A patch of protein surface that mixes phenylalanines, leucines and prolines with arginines and histidines poses an awkward chemical problem: a binder has to cover nonpolar atoms without stranding the polar groups beside them. The site studied here, on the putative carboxylesterase BioH from Oxalobacter, was of this kind.

Target sequence: MTTLAFWHGWGISPDVFTPFITELKKDVPDNIHFKAMTLPGYDGMPLPSGNPCEIWVDAMMKNITGPVILCGWSMGAILAMSAALRYPDRIDRLILFGATPCFVEKPDWKNAVSFLTGHQFRTDVENDMHRTLRHFVSLFNHQDKNARNIVRQLLALPVSPLPVLEAGLDYLAGMDLRSQVADIHQKTLLIHGAFDPLMPVEAARWLARTLPDATLHILPDVAHAPFLSQPVQCATLVKEFLNQ

Starting minibinder, 74 residues: DRRRLFFEEMWEFLRENDDFDDDEDDDFILEFAEVLSDARDYFMNSGDDNDDDFRDYLRDKLRRFRRRWRRRRR

Folding the sequences together gives this model.
């Protein structure tokens, strides 16, 4: 039995994957166990003290037995790449939605938008978390052809506690995997929206060129949530990848 | 990068116009998404590298949206 585990993004419940998993189950082999997992601190899960990236990956991997295929979205995609580096014998393959090797802009890295880790966004989260998250959800979907339906789905999901959101922003601000991506030898599927406003498509192209064994699909008219925007197309790509 | 400028200007508009971004119905979200789509088309089709002209375009579109939305709510 192989586990296909789903790791969600910053500020978003693991229930985000429910419609996509339903679509995937229509013709996937019976030997795959689907598991939408909860990141540290979400849904009452413990938030480990400190904020080292290894502790979060270890906490997630502790809740999976046997070999796993990791599907990560956004922050979950960065965590999935970190897990592949740390647990190479446990991770069979990667499926990454809306991924980047480095979320923040650097002097030598312009394929990033540092807005979410900036002072003003942090202040907005602290002052009015609920309203700020509603604006965030609207903006990261703004160029998607299915934006209205995606935003409606996301706004129905529960809101995370402030300390959890702050820990995630610290993680995103501190992570830079660029020097390690070439060491990720697992077969990797990258699915990215052409209009992703948070993780520029150029970052996905960089990942595809740098990962030793990767396939990239860029979806037109799609923003940061490809599996919500085009669930059938994404499910087809994932099913084809699983049969390789 | 125009992508970062676009995102930052949209966010600043939402912050400065609290009474405008009321969460009462899905129509606000849809109309806001349409305004953003129009701004994307300007962004993608503009050969002009003048950030101030791009910023002025965005602010004008957002101001028109605010006026339209407020008239409907009355």
């Amino acid at each position: 039995m192989t586990t296909l585990a789903f790791w969600h993004g910053w500020g978003i419940s693991p229930d985000v994957f429910t419609p996509f998993i339903t679509e995937l189950k229509k013709d996937v082999p019976d030997n795959i166990h689907f598991k939408a997992m909860t990141l540290p601190g979400y849904d009452g899960m413990p938030l480990p003290s400190g904020n080292p990236c290894e502790i979060w990956v270890d906490a997630m991997m502790k809740n999976i037995t046997g070999p796993v295929i990791l599907c990560g979205w956004s922050m979950g995609a960065i965590l999935a790449m970190s897990a592949a580096l740390r647990y190479p014998d446990r991770i069979d393959r990667l499926i990454l939605f809306g991924a980047t090797p480095c979320f923040v802009e650097k002097p030598d890295w312009k394929n990033a938008v540092s807005f979410l880790t900036g002072h003003q966004f942090r202040t907005d989260v602290e002052n009015d978390m609920h309203r700020t998250l509603r604006h965030f959800v609207s903006l990261f979907n703004h160029q998607d052809k299915n934006a209205r339906n995606i935003v409606r789905q996301l706004l129905a999901l529960p809101v995370s506690p402030l300390p959890v959101l702050e820990a995630g922003l610290d993680y995103l601000a501190g992570m830079d995997l660029r020097s390690q991506v070439a060491d990720i030898h697992q077969k990797t599927l990258l699915i990215h929206g052409a209009f992703d406003p948070l993780m520029p498509v150029e970052a996905a192209r960089w990942l595809a060129r740098t990962l030793p064994d990767a396939t990239l699909h860029i979806l037109p008219d799609v923003a940061h949530a490809p599996f919500l925007s085009q669930p059938v197309q994404c499910a087809t790509l994932v099913k084809e990848f699983l049969n390789q | 990068d125009r992508r970062r400028l676009f995102f930052e200007e949209m966010w600043e508009f939402l912050r400065e116009n609290d009474d405008f971004d009321d969460d009462e119905d899905d129509d606000f979200i849809l109309e806001f998404a349409e305004v953003l789509s129009d701004a994307r088309d300007y962004f993608m089709n503009s050969g002009d590298d003048n950030d101030d002209d791009f910023r002025d375009y965005l602010r004008d579109k957002l101001r028109r949206f605010r006026r339209r939305w407020r008239r409907r709510r009355r």

All structures and outcomes below came from a computer model's assessment of the interface, and none was measured. Each variant was made from the parent, meaning the best design up to that point. Residues numbered up to 74 belong to the binder, and those above 100 to the target.

The first edit, S37→R in helix 2, was predicted to be tolerated, with no real gain. The model could not place the starting design on the target with confidence, and the arginine did not change that, so there were no contacts to interpret. The starting design remained the parent.

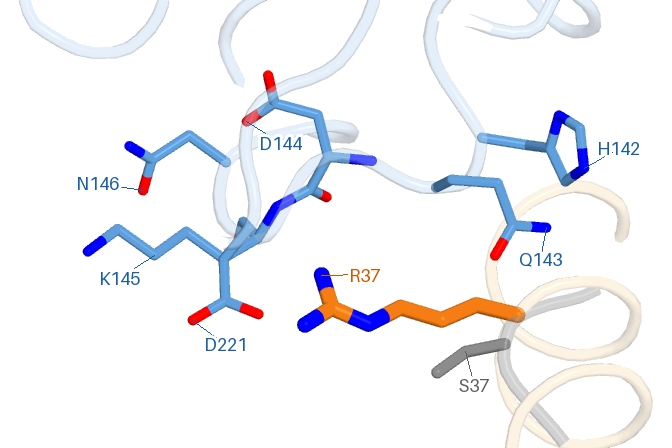
S37→R near target H142, Q143 and D144, with the old side chain in gray, the new one in orange and target residues in blue. Only one of the repeated predictions is pictured each time, with dashes for its possible hydrogen bonds; some don't hold up in repeat predictions, and the text doesn't count them.

D23→F + D26→Y, in the loop after helix 1 and in helix 2, was predicted to be damaging. Two acids became aromatic rings, but the binder still had no reliable placement. Contacts could not explain the decline, and the pair was dropped.

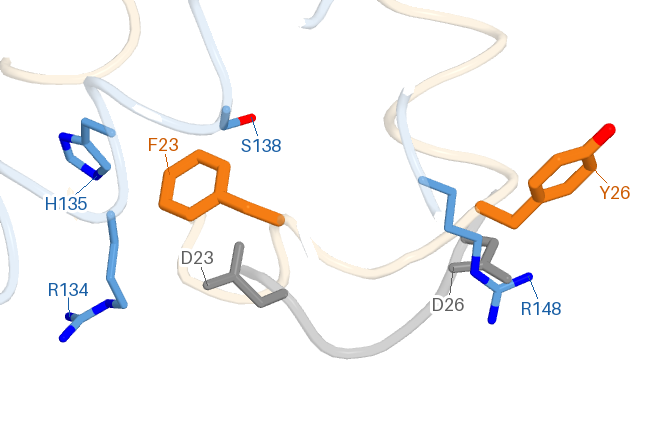
D23→F + D26→Y near target R134, H135, S138 and R148, with the old binder laid onto the new pose.

E8→R, a charge reversal in helix 1, left predicted affinity about where it was. The arginine found no lasting partner on the target and was not kept.

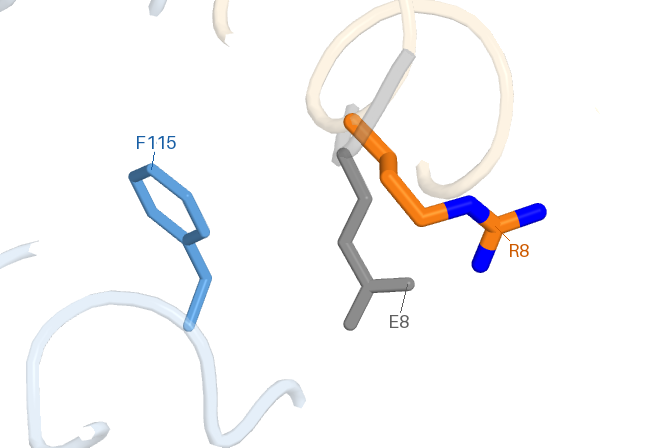
E8→R shown with target F115.

With L14→N + L36→M, the modelled interface neither improved nor deteriorated. Contacts could now be described: N14 in helix 1 lay against target H135 and hydrogen-bonded to it, while M36 in helix 2 rested on H142. They brought no net advantage, and the parent stayed the same.

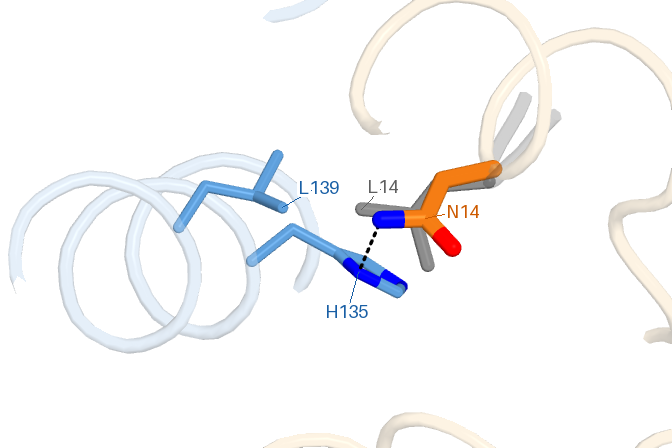
L14→N beside target H135 and L139.

R4→V + W11→M, both in helix 1, was predicted to bind more tightly. Where the parent had lacked a dependable pose, M11 now settled against target F121 and L139, although V4 made no consistent contact. A flexible methionine may fit this nonpolar surface more easily than a broad, rigid tryptophan. Removing R4 could also have helped near an arginine-rich site, so neither edit could take the credit alone. Both were carried forward.

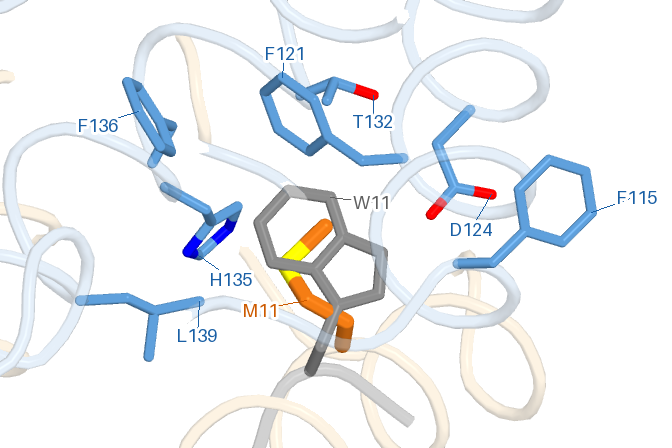
W11→M among target F121, H135, F136 and L139.

Predicted affinity rose with E34→D in helix 2. Like the glutamate, the aspartate lay against target R148 and formed a salt bridge with it; elsewhere, binder R3 stopped touching Q143. The shorter acid may give up less freedom in making the same ion pair, though the contacts showed no clear cause. This variant became the parent.

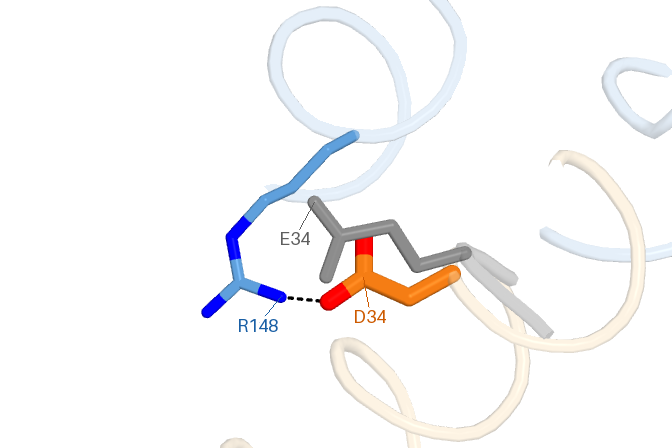
E34→D next to target R148.

A33→L in helix 2 improved the modelled interface. Alanine had only grazed target S138 and V151, whereas leucine fitted against both and reached H142, A147 and R148. The larger side chain probably filled space that a methyl group had left open. In helix 1, R3 regained Q143 with a hydrogen bond and V4 met V113, while some packing by D21, F32 and D34 was lost. L33 was kept.

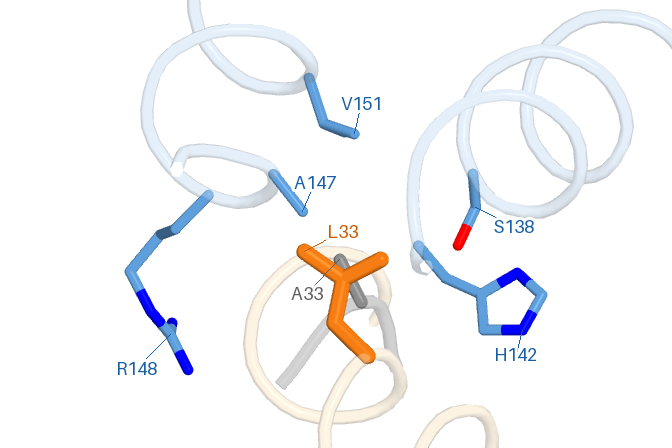
A33→L among target S138, H142, A147, R148 and V151.

E24→R + R40→E was expected to reduce affinity. In the loop, E24 had made a backbone hydrogen bond to target R134, but R24 merely brushed H130 and R134. In helix 2, E40 stayed against Q143 and added hydrogen bonds to it and to H142, while L30 and L36 each lost some packing. A positive charge near R134 was a plausible cost, but the two edits were not separated. Neither was retained.

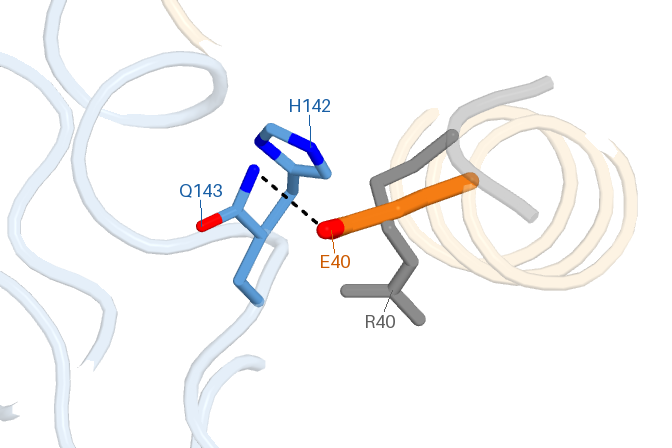
R40→E beside target H142 and Q143.

R15→H in helix 1 was predicted to be tolerated. Histidine preserved the packing against target Q120 and D124 and replaced the salt bridge to D124 with a hydrogen bond. Elsewhere, binder D22 gained a salt bridge to R134 and E8 lost its hydrogen bond to T117, among other shifts. The exchanges appeared to balance, and the parent kept R15.

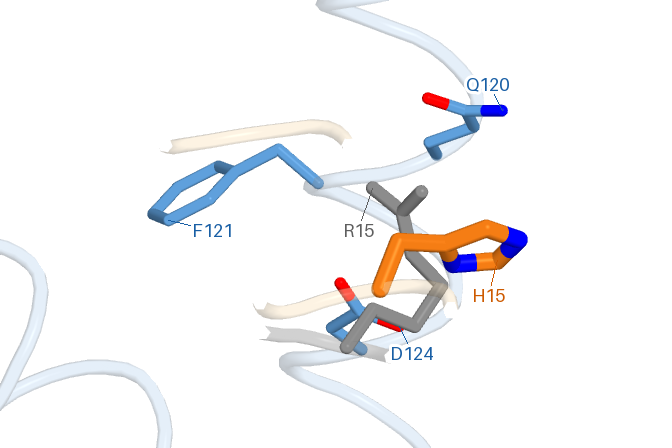
R15→H with target Q120, F121 and D124.

Predicted affinity fell sharply with L33→I + D56→R. Isoleucine still touched target S138, H142 and V151 but no longer reached A147 or R148, and hydrogen bonds from binder R3 and D23 disappeared. Position 56, in helix 3, had no stable contact with either side chain. Branching nearer the backbone may have given isoleucine a poorer shape for this spot, although an indirect effect of the charge reversal could not be excluded. The variant was set aside.

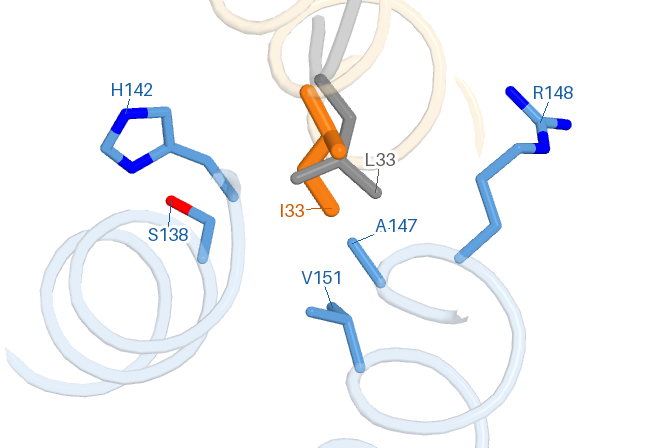
L33→I shown with target S138, H142, A147, R148 and V151.

F6→H + D23→Q was predicted to be severely damaging. F6 in helix 1 had leaned on target H142, and the histidine held no contact in its place. In the loop, Q23 kept a hydrogen bond to H135 but lost the aspartate's salt bridge to R131 and its backbone hydrogen bond to R134. Binder R3 also came away from Q143 and F195. Lost aromatic packing, lost charge pairing or both could have been responsible, and the parent was unchanged.

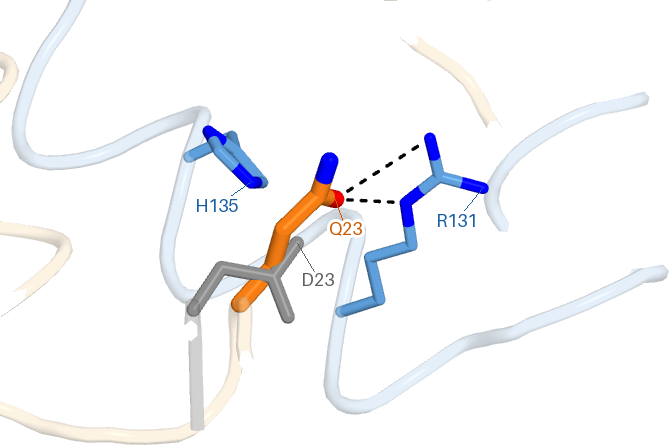
D23→Q near target R131 and H135.

The variant L30→M + S37→D, both in helix 2, was predicted to bind more weakly. Methionine reproduced the leucine's contacts with target R148, V151 and R152, and position 37 only skimmed H142 before and after. Binder R3 lost its packing against Q143 and D26 against L155, while R40 gained H142. Contacts at the edited positions did not account for the result, and both edits were discarded.

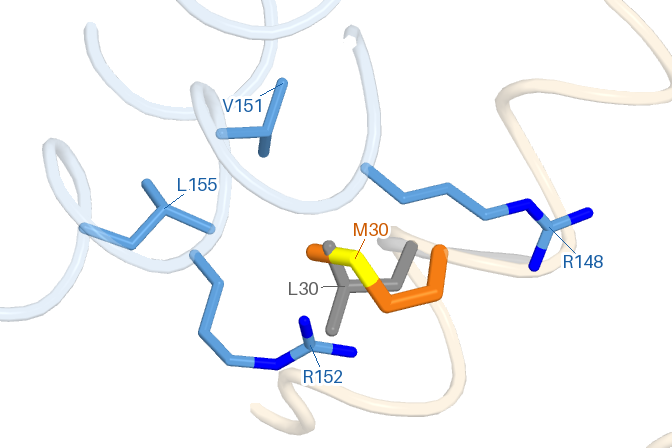
L30→M with target R148, V151, R152 and L155.

The modelled interface deteriorated greatly with L36→R in helix 2. Leucine had covered target S138, L139 and H142; arginine gave these up for a hydrogen bond to the backbone of D144. Binder R3 lost Q143, and E8 lost its bond to the S114 backbone. The charged group was probably too costly to bury there, which would fit the earlier tolerance of nonpolar methionine, albeit in a paired edit on a different parent. L36 stayed.

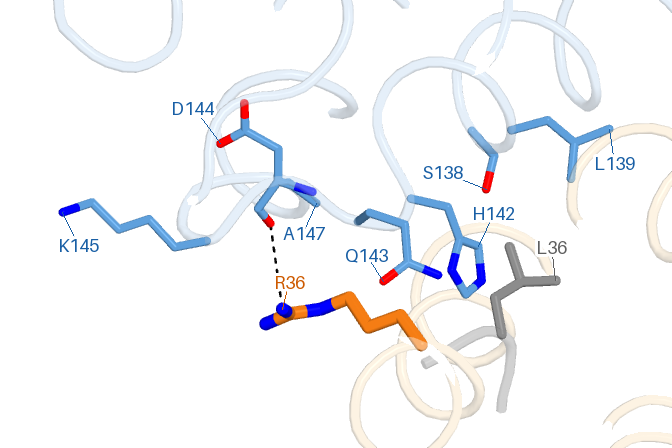
L36→R among target S138, L139, H142 and D144.

E8→D in helix 1 lowered predicted affinity. Glutamate had hydrogen-bonded to the side chain and backbone of target S114 and to T117, whereas aspartate made only a glancing contact with F115. Since the charge was the same, the likely problem was reach. The shortening that had been favorable at position 34 was unfavorable here, and E8 was retained.

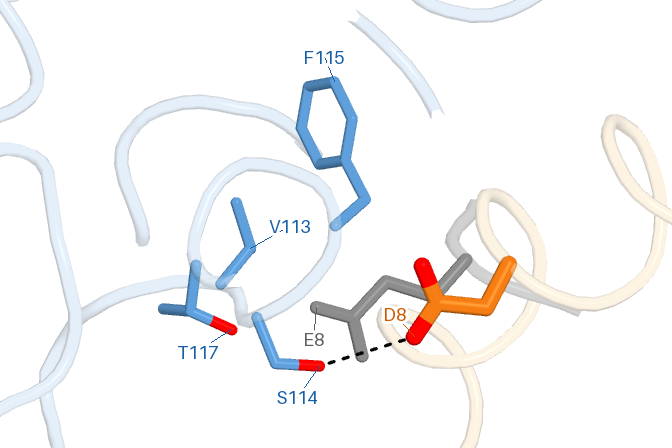
E8→D near target V113, S114, F115 and T117.

D26→W in helix 2 was expected to reduce affinity substantially. Tryptophan lay against target L155, as aspartate had, and also reached R152, but the salt bridge from position 26 to R134 was gone. Binder D23 picked up a bridge to that arginine, while V4 lost V113 and P200. The added surface apparently could not repay the missing charge or the extra bulk, in keeping with the earlier decline of the pair containing Y26. The edit was rejected.

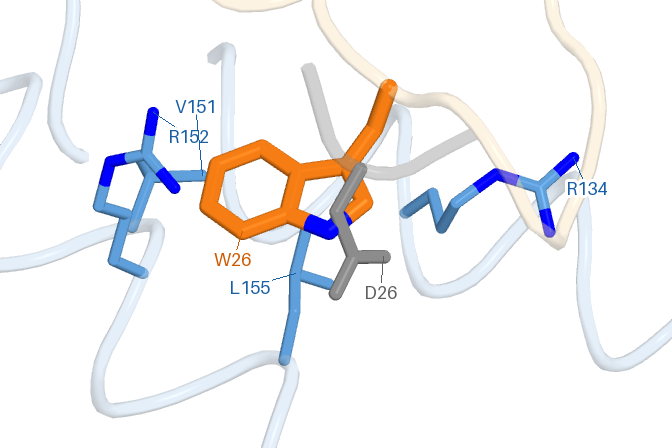
D26→W with target R134, V151, R152 and L155.

With F7→M + E8→D in helix 1, the modelled interface deteriorated. F7 had nestled among target F136, L139, F140, P197 and L198, of which methionine kept only L139 and P197. D8 bonded to T117 but not to S114. Because E8→D alone had already been unfavorable, the cost of M7 was uncertain, though the lost packing suggested that the ring filled this hydrophobic cluster better. Neither edit went forward.

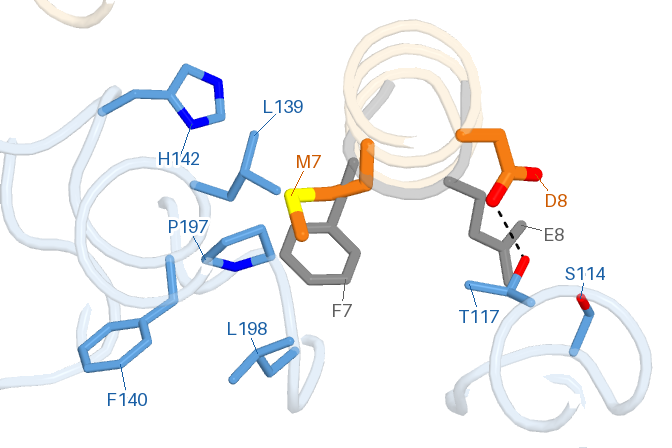
F7→M + E8→D among target S114, T117, L139, F140, P197 and L198.

R3→H + E24→L was predicted to be advantageous. H3 in helix 1 preserved the arginine's hydrogen bond to target Q143 and its packing against Q143 and F195, and it added P197. L24 in the loop kept the backbone hydrogen bond to R134 while now lying against R131 and H135. Binder V4 also gained P197 and R15 bonded to Q120, although D23 and L33 lost some contacts. Each edit seemed to add packing while keeping its own hydrogen bond, so either may have contributed. Both were adopted.

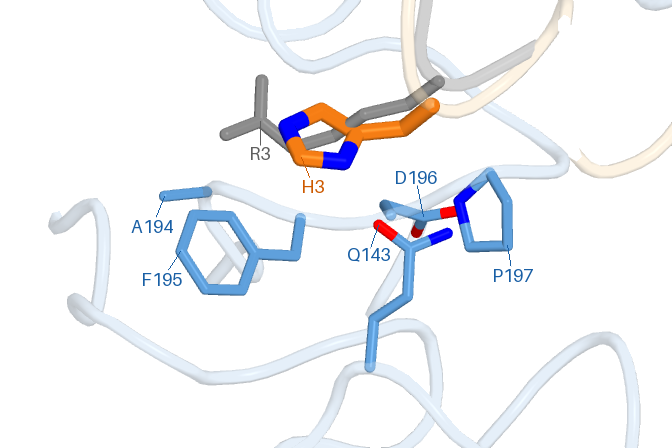
R3→H beside target Q143, F195 and P197.

That variant was the best overall. It carried R3→H + R4→V + W11→M + E24→L + A33→L + E34→D, had a confidently modelled interface, and was predicted to bind far more tightly than the starting design.

Final sequence: DRHVLFFEEMMEFLRENDDFDDDLDDDFILEFLDVLSDARDYFMNSGDDNDDDFRDYLRDKLRRFRRRWRRRRR

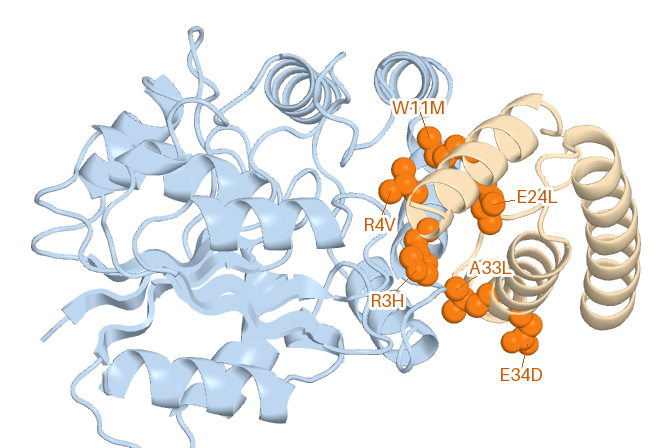
The whole final complex, with the target in pale blue, the binder in pale orange and the side chains that differ from the start as orange spheres.

Taken together, the predictions favored a binder that laid the nonpolar faces of two helices on the target. On helix 1, this meant an aromatic F7 in the cluster around F136, F140 and L198, F6 against H142, a flexible M11 on F121, and M10 and L14 over L139. The compact H3 and V4 covered the target loop around P197. On helix 2, the clearest preferences were for leucine at 33 and 36, both against S138 and H142, with L30 extending the packing toward V151 and R152.

Around this core, the predictions favored polar side chains matched in both charge and length: aspartate at 26 for R134 and at 34 for R148, the longer glutamate at 8 for S114 and T117, and arginine or histidine at 15 for D124. The best loop offered R131 and H135 both an acid, D21, and a nonpolar side chain, L24. Single edits argued against arginine at 36, tryptophan at 26 and a shortened acid at 8. With less certainty, paired edits argued against isoleucine at 33, arginine at 24, and removing the acid at 23 or the phenylalanines at 6 and 7.